# Substitutions in a nanobody against a Cytophagales DUF6265 protein

The starting design was a 118-residue nanobody modelled against a DUF6265 domain-containing protein from Cytophagales. All structures and binding outcomes here were computed, and none was measured experimentally.

Target sequence: MLKLSLSLLLVSLLAKTSFAQEQQQMTQKDFDSLHWILGQWERTNTRSGTSATESWRKVSNNRYEGIGVNTRGSDTTFVEHLRLEFKDQKIVYVADVRENATPIYFRIDEITKNGFISKNPDHDFPKVISYQLNANKMSAIISDGKDKKMAFEFVKRR

Starting nanobody: EVQLVESGGGLVQAGGSLRLSCAASGSIISDSIMRWYRQAPGKQRELVASINSRGTTKYVDSVKGRFTISRDNAENTLYLQMNSLKPEDTAVYYCWDLATELSFGEYWGQGTQVTVSS

Structure prediction before any mutation:
């Protein structure tokens, strides 16, 4: 009876420590694996009369900076400042637009061979941003984590 | 598919007022950053006003105190109240919907003409 109670307590303790360690710890190698995003990308599925680009550059071993630019004809219509940052065993995708008082942070919780998934459950929309490279094409998918999804396709420029 | 239909433009004397409407379908405007743009003859399309999903508004200096951006989430409609109109406000006014709080999904209306006579 006592041995059986001790075994149940041990299983419970392991389960609790498992739940407490839900955060993904990232390494410098994980961040370095994102190097494929560097360069200039051009949207392929824009609406008529609109074009869009996303450009990424390496700022340091721990930081990439990006800029998203939408244009219509010769007019710039939207600019978004982006970052990928590695600090304290975390990688964050950060988006900054003029309408928001502060940047929006999405924590990367999964790195795939040529992709990543980042989340901010507290943001209205999107709550999930994922990027995936397939050959020379990049897909960015945003979602609310449920039924609402939008997909954006890019090809790499020089 | 997201569609934006502007209305409420027209001819008005200087000092007058107009209210522009932008009816949205295929997008939930309460989740979106939305803007009004305008384009005068021979000029580039310029930002006029914006509103984010939380209701925070911003304006270009030339319209501050005269124009008010707002929305009705129940009717899924964006508004631009334009007061103390000047001939310099003459332009085609365009509704713009990002369809998100971040980049990627940009949509435009076809525009409504506003003409302010002196």
């Amino acid at each position: 009876m006592l041995k059986l109670s001790l075994s149940l307590l041990l299983v419970s303790l392991l389960a609790k420590t498992s739940f407490a360690q839900e955060q993904q710890q990232m390494t410098q190698k994980d961040f370095d694996s994102l190097h494929w995003i560097l360069g200039q990308w051009e949207r392929t599925n824009t609406r008529s009369g609109t074009s869009a680009t996303e450009s990424w550059r390496k700022v340091s071993n721990n930081r990439y900076e990006g800029i998203g630019v939408n244009t219509r004809g010769s007019d710039t219509t939207f600019v978004e400042h982006l970052r990928l940052e590695f600090k304290d065993q975390k990688i964050v995708y950060v988006a900054d637009v003029r309408e928001n008082a502060t940047p929006i942070y999405f924590r990367i919780d999964e790195i795939t061979k040529n992709g990543f998934i980042s989340k901010n459950p507290d943001h209205d929309f999107p709550k999930v941003i994922s990027y995936q490279l397939n050959a020379n094409k990049m897909s960015a998918i945003i979602s609310d984590g449920k039924d609402k999804k939008m997909a954006f396709e890019f090809v790499k420029r020089r | 598919e997201v569609q934006l239909v502007e209305s409420g433009g027209g001819l008005v004397q200087a000092g007058g007022s107009l209210r522009l409407s932008c009816a949205a379908s295929g997008s939930i405007i309460s989740d979106s950053i939305m803007r009004w743009y305008r384009q005068a003859p021979g000029k580039q399309r310029e930002l006029v006003a914006s509103i984010n999903s939380r209701g925070t508004t911003k304006y270009v200096d030339s319209v501050k105190g005269r124009f008010t951006i707002s929305r009705d989430n129940a009717e899924n409609t964006l508004y631009l109240q334009m007061n103390s109109l000047k001939p310099e406000d003459t332009a085609v006014y365009y509704c713009w919907d990002l369809a998100t709080e971040l980049s990627f999904g940009e949509y435009w209306g076809q525009g409504t003409q506003v003409t302010v006579s002196s």

Numbering runs sequentially along each chain, without an antibody scheme. The nanobody's CDR3 lay across the target's strands, with Trp96 and Leu98 on target Phe78, Leu102 against target Ala95, Phe106 and Pro126, and Phe104 on target Phe152 and Phe154. CDR1 and CDR2 met the target loop bearing Arg98, Glu99 and Asn100. Each mutant was built on, and compared with, the best design so far, called the baseline.

## 1. Gly105→Asp

With Gly105→Asp in CDR3, predicted affinity rose. The glycine had only grazed target Met150 and Phe152, whereas the aspartate packed on Phe152 and formed a salt bridge with target Arg43. That charge pairing probably drove the gain, and the mutant became the baseline.

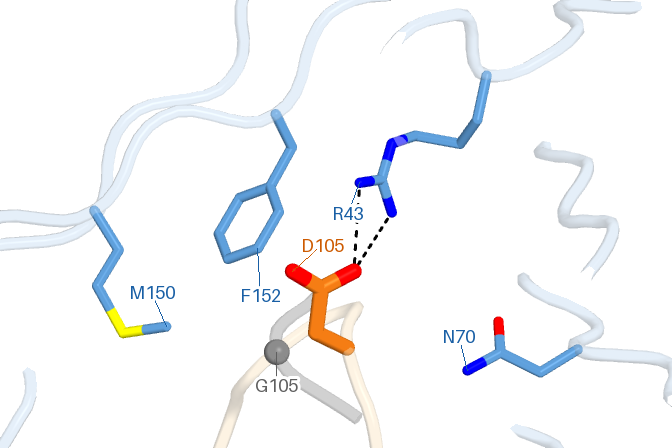
Gly105→Asp near target Arg43 and Phe152, with the old side chain gray, the new one orange and target residues blue. The close-ups each come from a single predicted structure, whose polar contacts are dashed; only those that persist from model to model count as bonds in the text.

## 2. Asp31→Glu and Phe104→Gly

Asp31→Glu in CDR1 and Phe104→Gly in CDR3 gave a better predicted binder, and both were kept. Position 31 retained its salt bridge to target Lys148. Position 104 lost its packing on target Glu80, Ala140 and Phe152, keeping only a backbone hydrogen bond to Asn70. Elsewhere, binder Glu101 gained a backbone hydrogen bond with target Phe125, so the loop may have settled more comfortably without the ring.

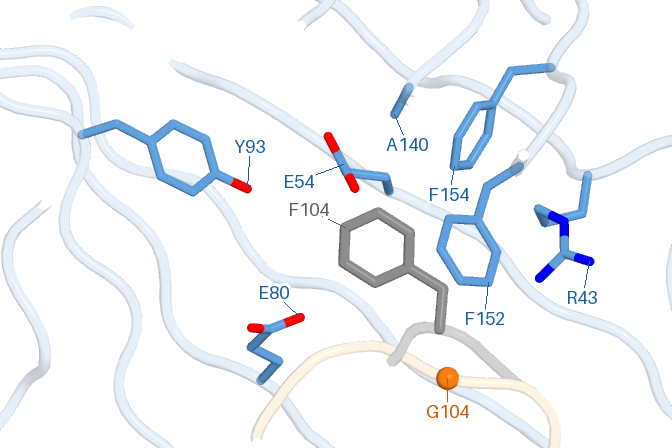
Phe104→Gly beside target Arg43, Glu80, Ala140 and Phe152.

## 3. Ser103→Gly and Glu106→Asp

The CDR3 mutant carrying Ser103→Gly and Glu106→Asp was predicted to bind more tightly and became the baseline. Gly103 kept the backbone hydrogen bond to target Glu80 but lost the serine's side-chain bond. Asp106 preserved the hydrogen bonds to target Asn70 and Thr77 with a shorter, less flexible side chain. Both positions shed contacts, so these do not readily explain the gain.

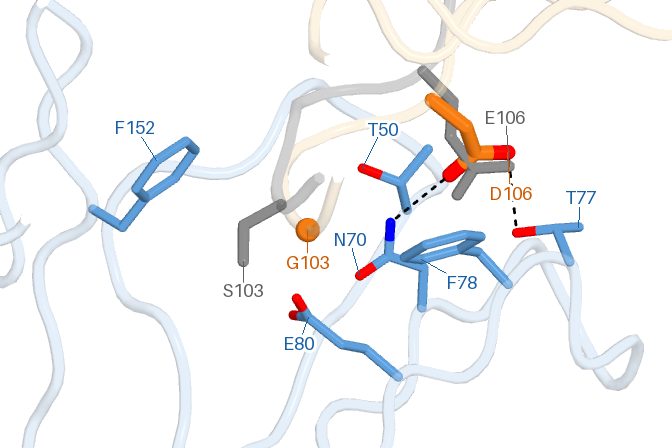
Ser103→Gly and Glu106→Asp with target Asn70, Thr77 and Glu80.

## 4. Lys58→Arg and Asp105→Pro

Predicted affinity fell with Lys58→Arg in CDR2 and Asp105→Pro in CDR3. Arg58 bonded to the backbone of target Arg98 just as the lysine had. Pro105 packed on target Met150 and Phe152 but gave up the Arg43 salt bridge, the likelier cause given the first mutant. The baseline stood.

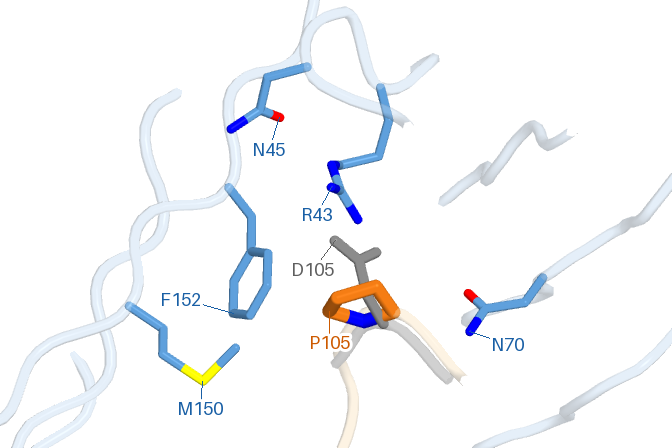
Asp105→Pro with target Arg43, Met150 and Phe152.

## 5. Glu101→Asp and Gly104→Trp

Together, Glu101→Asp and Gly104→Trp in CDR3 made a far poorer predicted binder, which was discarded. Glu101 had packed against and hydrogen-bonded to target His123 and Phe125, while the shorter aspartate merely brushed Met150. Trp104 packed on target Ile142 and Phe152, but neighbouring Gly103 lost its bond to target Glu80. Either reduced reach or added bulk could have unsettled the loop.

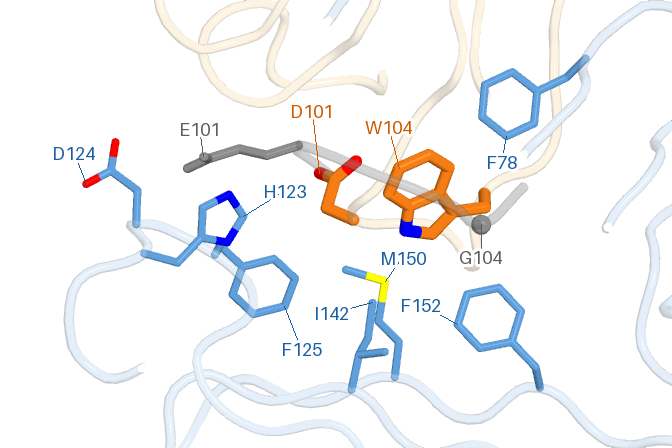
Glu101→Asp and Gly104→Trp with target His123, Phe125, Ile142 and Phe152.

## 6. Asn52→Phe and Glu101→Gln

Combining Asn52→Phe in CDR2 with Glu101→Gln in CDR3 was predicted to be severely damaging, and neither was retained. Phe52 packed on target Asn100 but could not replace the asparagine's hydrogen bonds to that residue and the Glu99 backbone. Gln101 kept the packing and the backbone-to-backbone link, yet lost the glutamate's other hydrogen bonds to target His123 and Phe125. Polar losses at both sites plausibly contributed.

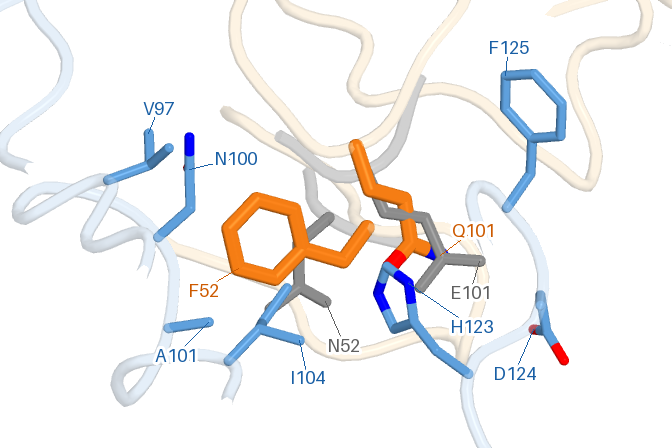
Asn52→Phe and Glu101→Gln near target Asn100, His123 and Phe125.

## 7. Trp96→Ser and Ala99→Trp

The CDR3 pair Trp96→Ser and Ala99→Trp underperformed badly in silico and was dropped. Ser96 made no lasting contact where the tryptophan had packed on target Phe78. Trp99 pressed on target Phe125, Lys148 and Met150, which the alanine had hardly reached, but this apparently could not offset the lost aromatic contact, or itself crowded the site.

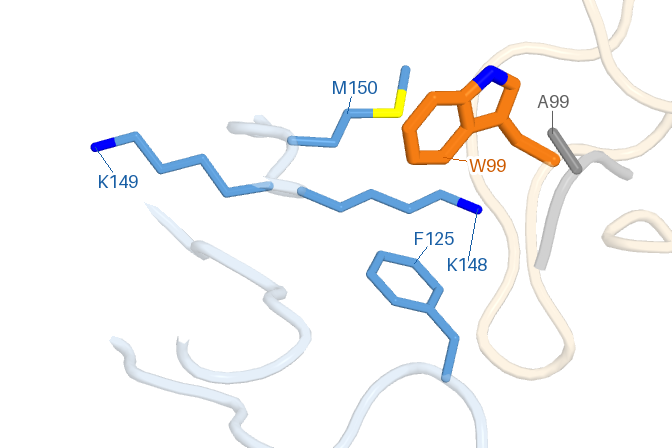
Ala99→Trp against target Phe125, Lys148 and Met150.

## 8. Ser50→Glu and Leu102→Arg

Ser50→Glu in CDR2 with Leu102→Arg in CDR3 sharply lowered predicted affinity, leaving the baseline unchanged. Glu50 formed a salt bridge with target Arg98 but brought negative charge close to Glu99, where the serine had packed. Arg102 left the leucine's contacts with target Ala95, Ile104 and Phe106 to reach Glu80 and Tyr93. Charge repulsion and the vacated hydrophobic patch may have outweighed the new salt bridges.

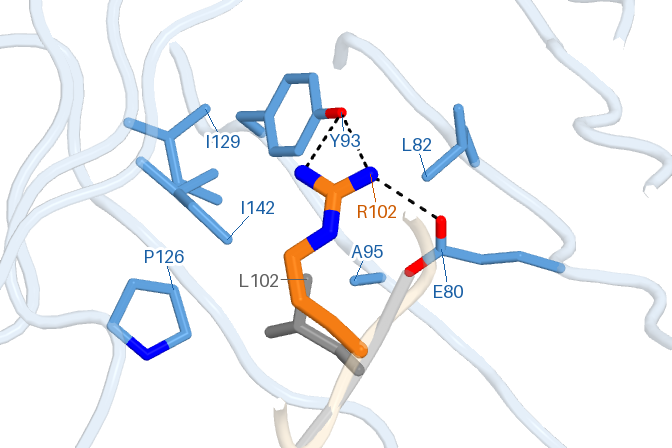
Leu102→Arg among target Glu80, Tyr93, Ala95 and Pro126.

## 9. Ser50→Ile and Leu102→Phe

With Ser50→Ile and Leu102→Phe, the nanobody was predicted to bind much more weakly, so both were set aside. Ile50 packed on target Arg98 as well as Glu99. Phe102 stayed on target Ala95, Phe106 and Pro126, exchanging Ile104 for Ile129. The contacts offer no clear explanation, though either side chain may have been too bulky.

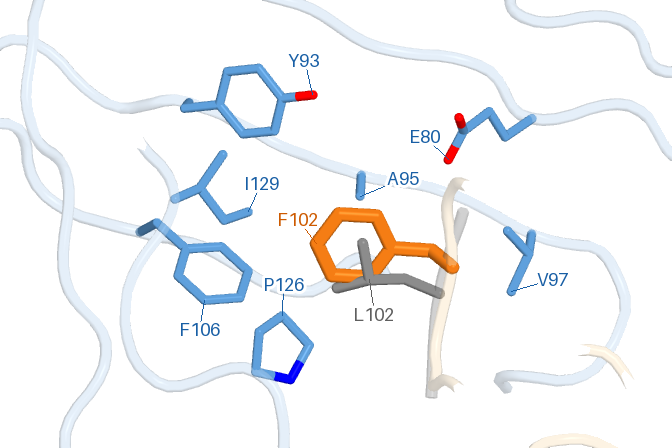
Leu102→Phe among target Ala95, Phe106, Pro126 and Ile129.

## 10. Asp106→Arg

On its own, Asp106→Arg in CDR3 caused a large fall in predicted affinity and was rejected. The hydrogen bonds to target Asn70 and Thr77 disappeared, and the nanobody adopted a different pose, with Arg106 on target Phe78 and Phe152 and salt-bridged to Glu80. This suggests that the acidic residue had helped hold the original orientation.

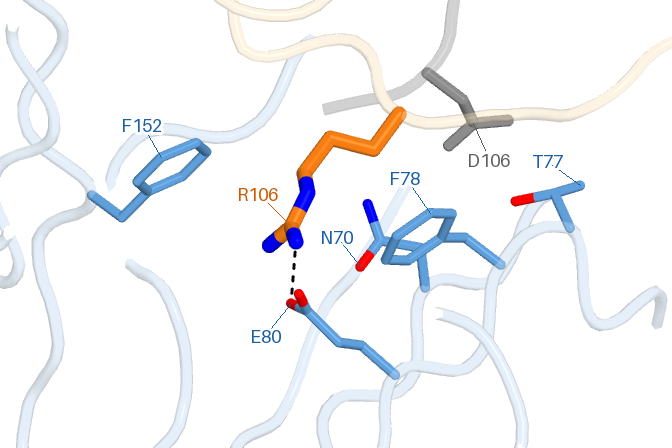
Asp106→Arg with target Asn70, Thr77, Phe78 and Glu80.

## 11. Gly104→Ser and Asp106→Tyr

Gly104→Ser plus Asp106→Tyr in CDR3 yielded a much poorer predicted binder, and the baseline remained. The mutant could not be placed reliably on the target, so its contacts are unknown. Both original residues had hydrogen-bonded to target Asn70, and disturbing that anchor is a reasonable guess at the cause.

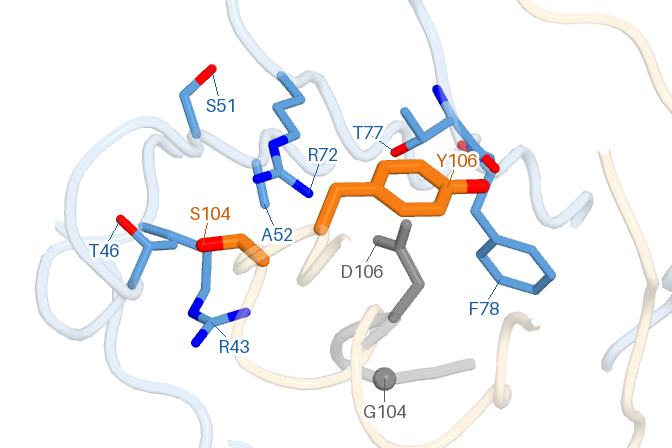
Gly104→Ser and Asp106→Tyr laid onto the baseline's pose, near target Arg43, Arg72 and Thr77.

## 12. Leu98→Tyr and Leu102→Lys

The CDR3 substitutions Leu98→Tyr and Leu102→Lys were jointly predicted to be highly damaging and were not kept. Tyr98 packed on target Phe78 as the leucine had. Lys102 behaved like the earlier arginine, bonding to target Glu80 and Tyr93 while abandoning Ala95, Ile104 and Phe106. A long cation seemed a poor fit here, although neither was tested alone.

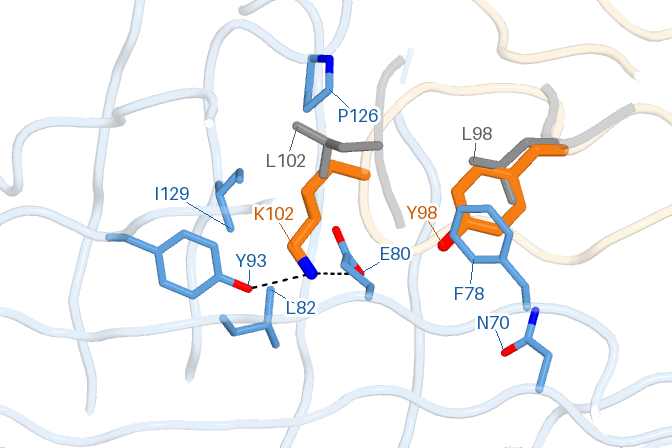
Leu98→Tyr and Leu102→Lys with target Phe78, Glu80 and Tyr93.

## 13. Thr57→Ile and Leu102→Asn

The mutant with Thr57→Ile in CDR2 and Leu102→Asn in CDR3 outperformed the baseline in silico and replaced it. Position 57 had no stable target contact before or after. Asn102 lost target Ile104 and Pro126 but stayed on Ala95 and Phe106 while hydrogen-bonding to Glu80. A compact polar residue could apparently serve both sides of this site, though an indirect effect of Ile57 cannot be excluded.

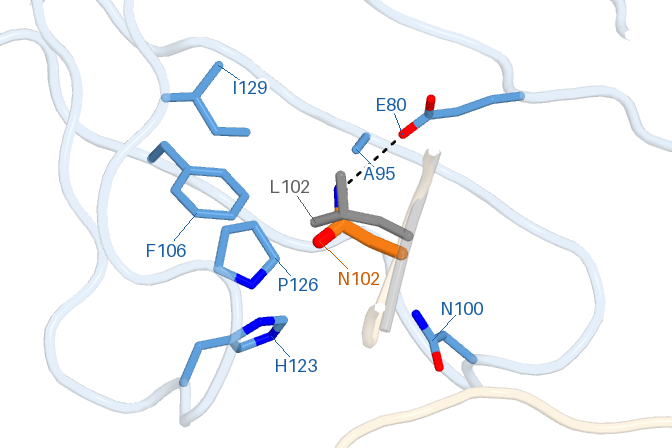
Leu102→Asn with target Glu80, Ala95 and Phe106.

## 14. Glu31→Lys and Gly103→Arg

Glu31→Lys in CDR1 with Gly103→Arg in CDR3 was predicted to be tolerated, with essentially no change, so the baseline stayed. Lys31 lost the salt bridge to target Lys148 but removed a repulsion with Asp124. Where the glycine now made only glancing contact, Arg103 formed salt bridges with target Glu54 and Glu80 and packed on Leu82, Tyr93 and Ile142. Gains and losses may have cancelled.

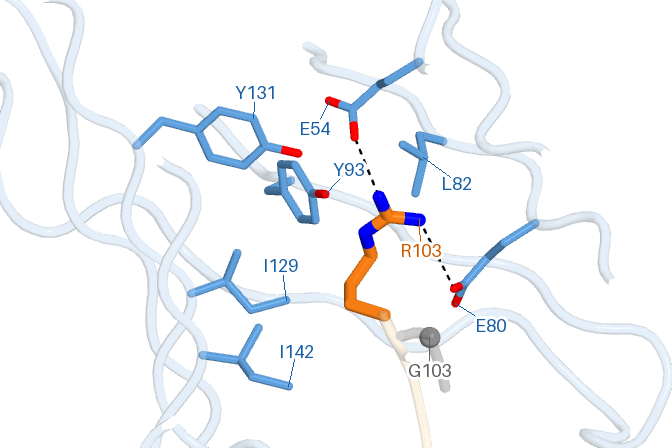
Gly103→Arg among target Glu54, Glu80, Tyr93 and Ile142.

## 15. Glu101→Gln and Asp105→Tyr

Predicted affinity dropped steeply with Glu101→Gln and Asp105→Tyr in CDR3, and neither was adopted. No trustworthy pose emerged. The pair removed the carboxylate that had paired with target Arg43 and the one that had bonded to the backbone around Phe125, perhaps loosening both sides of the loop.

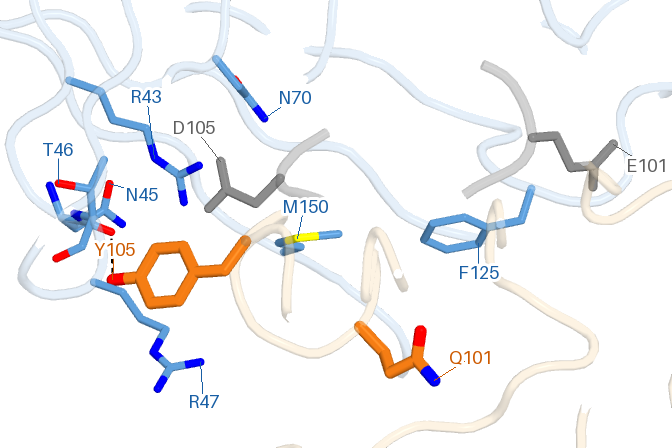
Glu101→Gln and Asp105→Tyr near target Arg43 and Phe125.

## The resulting design

The best design was mutant 13, a far better predicted binder than the start, with a confidently modelled interface. It carried Asp31→Glu, Thr57→Ile, Leu102→Asn, Ser103→Gly, Phe104→Gly, Gly105→Asp and Glu106→Asp.

Final nanobody: EVQLVESGGGLVQAGGSLRLSCAASGSIISESIMRWYRQAPGKQRELVASINSRGTIKYVDSVKGRFTISRDNAENTLYLQMNSLKPEDTAVYYCWDLATENGGDDYWGQGTQVTVSS

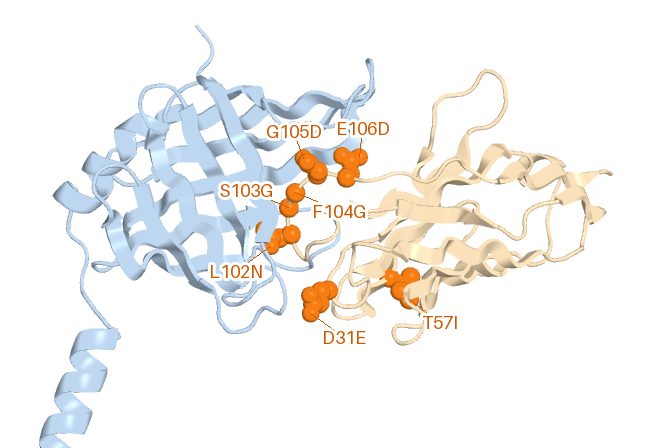
The whole final complex, with the target pale blue, the nanobody pale orange and side chains differing from the start as orange spheres.

## What this target wants

The predictions favored a CDR3 anchored by three acidic residues: Glu101 against target His123 and Phe125, Asp105 paired with target Arg43, and Asp106 bonded to target Asn70 and Thr77. Between them, they favored a compact residue at binder position 102, ideally asparagine reaching target Glu80, and glycine at 104. Position 103 accepted glycine or, alongside Lys31, arginine.

Around this core, the best models kept binder Trp96 and Leu98 on target Phe78, and small polar Ser50 and Asn52 against the target's Arg98–Asn100 loop.

The predictions argued against removing those acids, shortening Glu101, enlarging binder positions 50, 52 or 104, or placing long or aromatic side chains at 102. Most of these preferences came from paired substitutions, and only those at 105 and 106 were isolated. Extra packing or a new salt bridge seldom raised predicted affinity when an existing anchor was lost.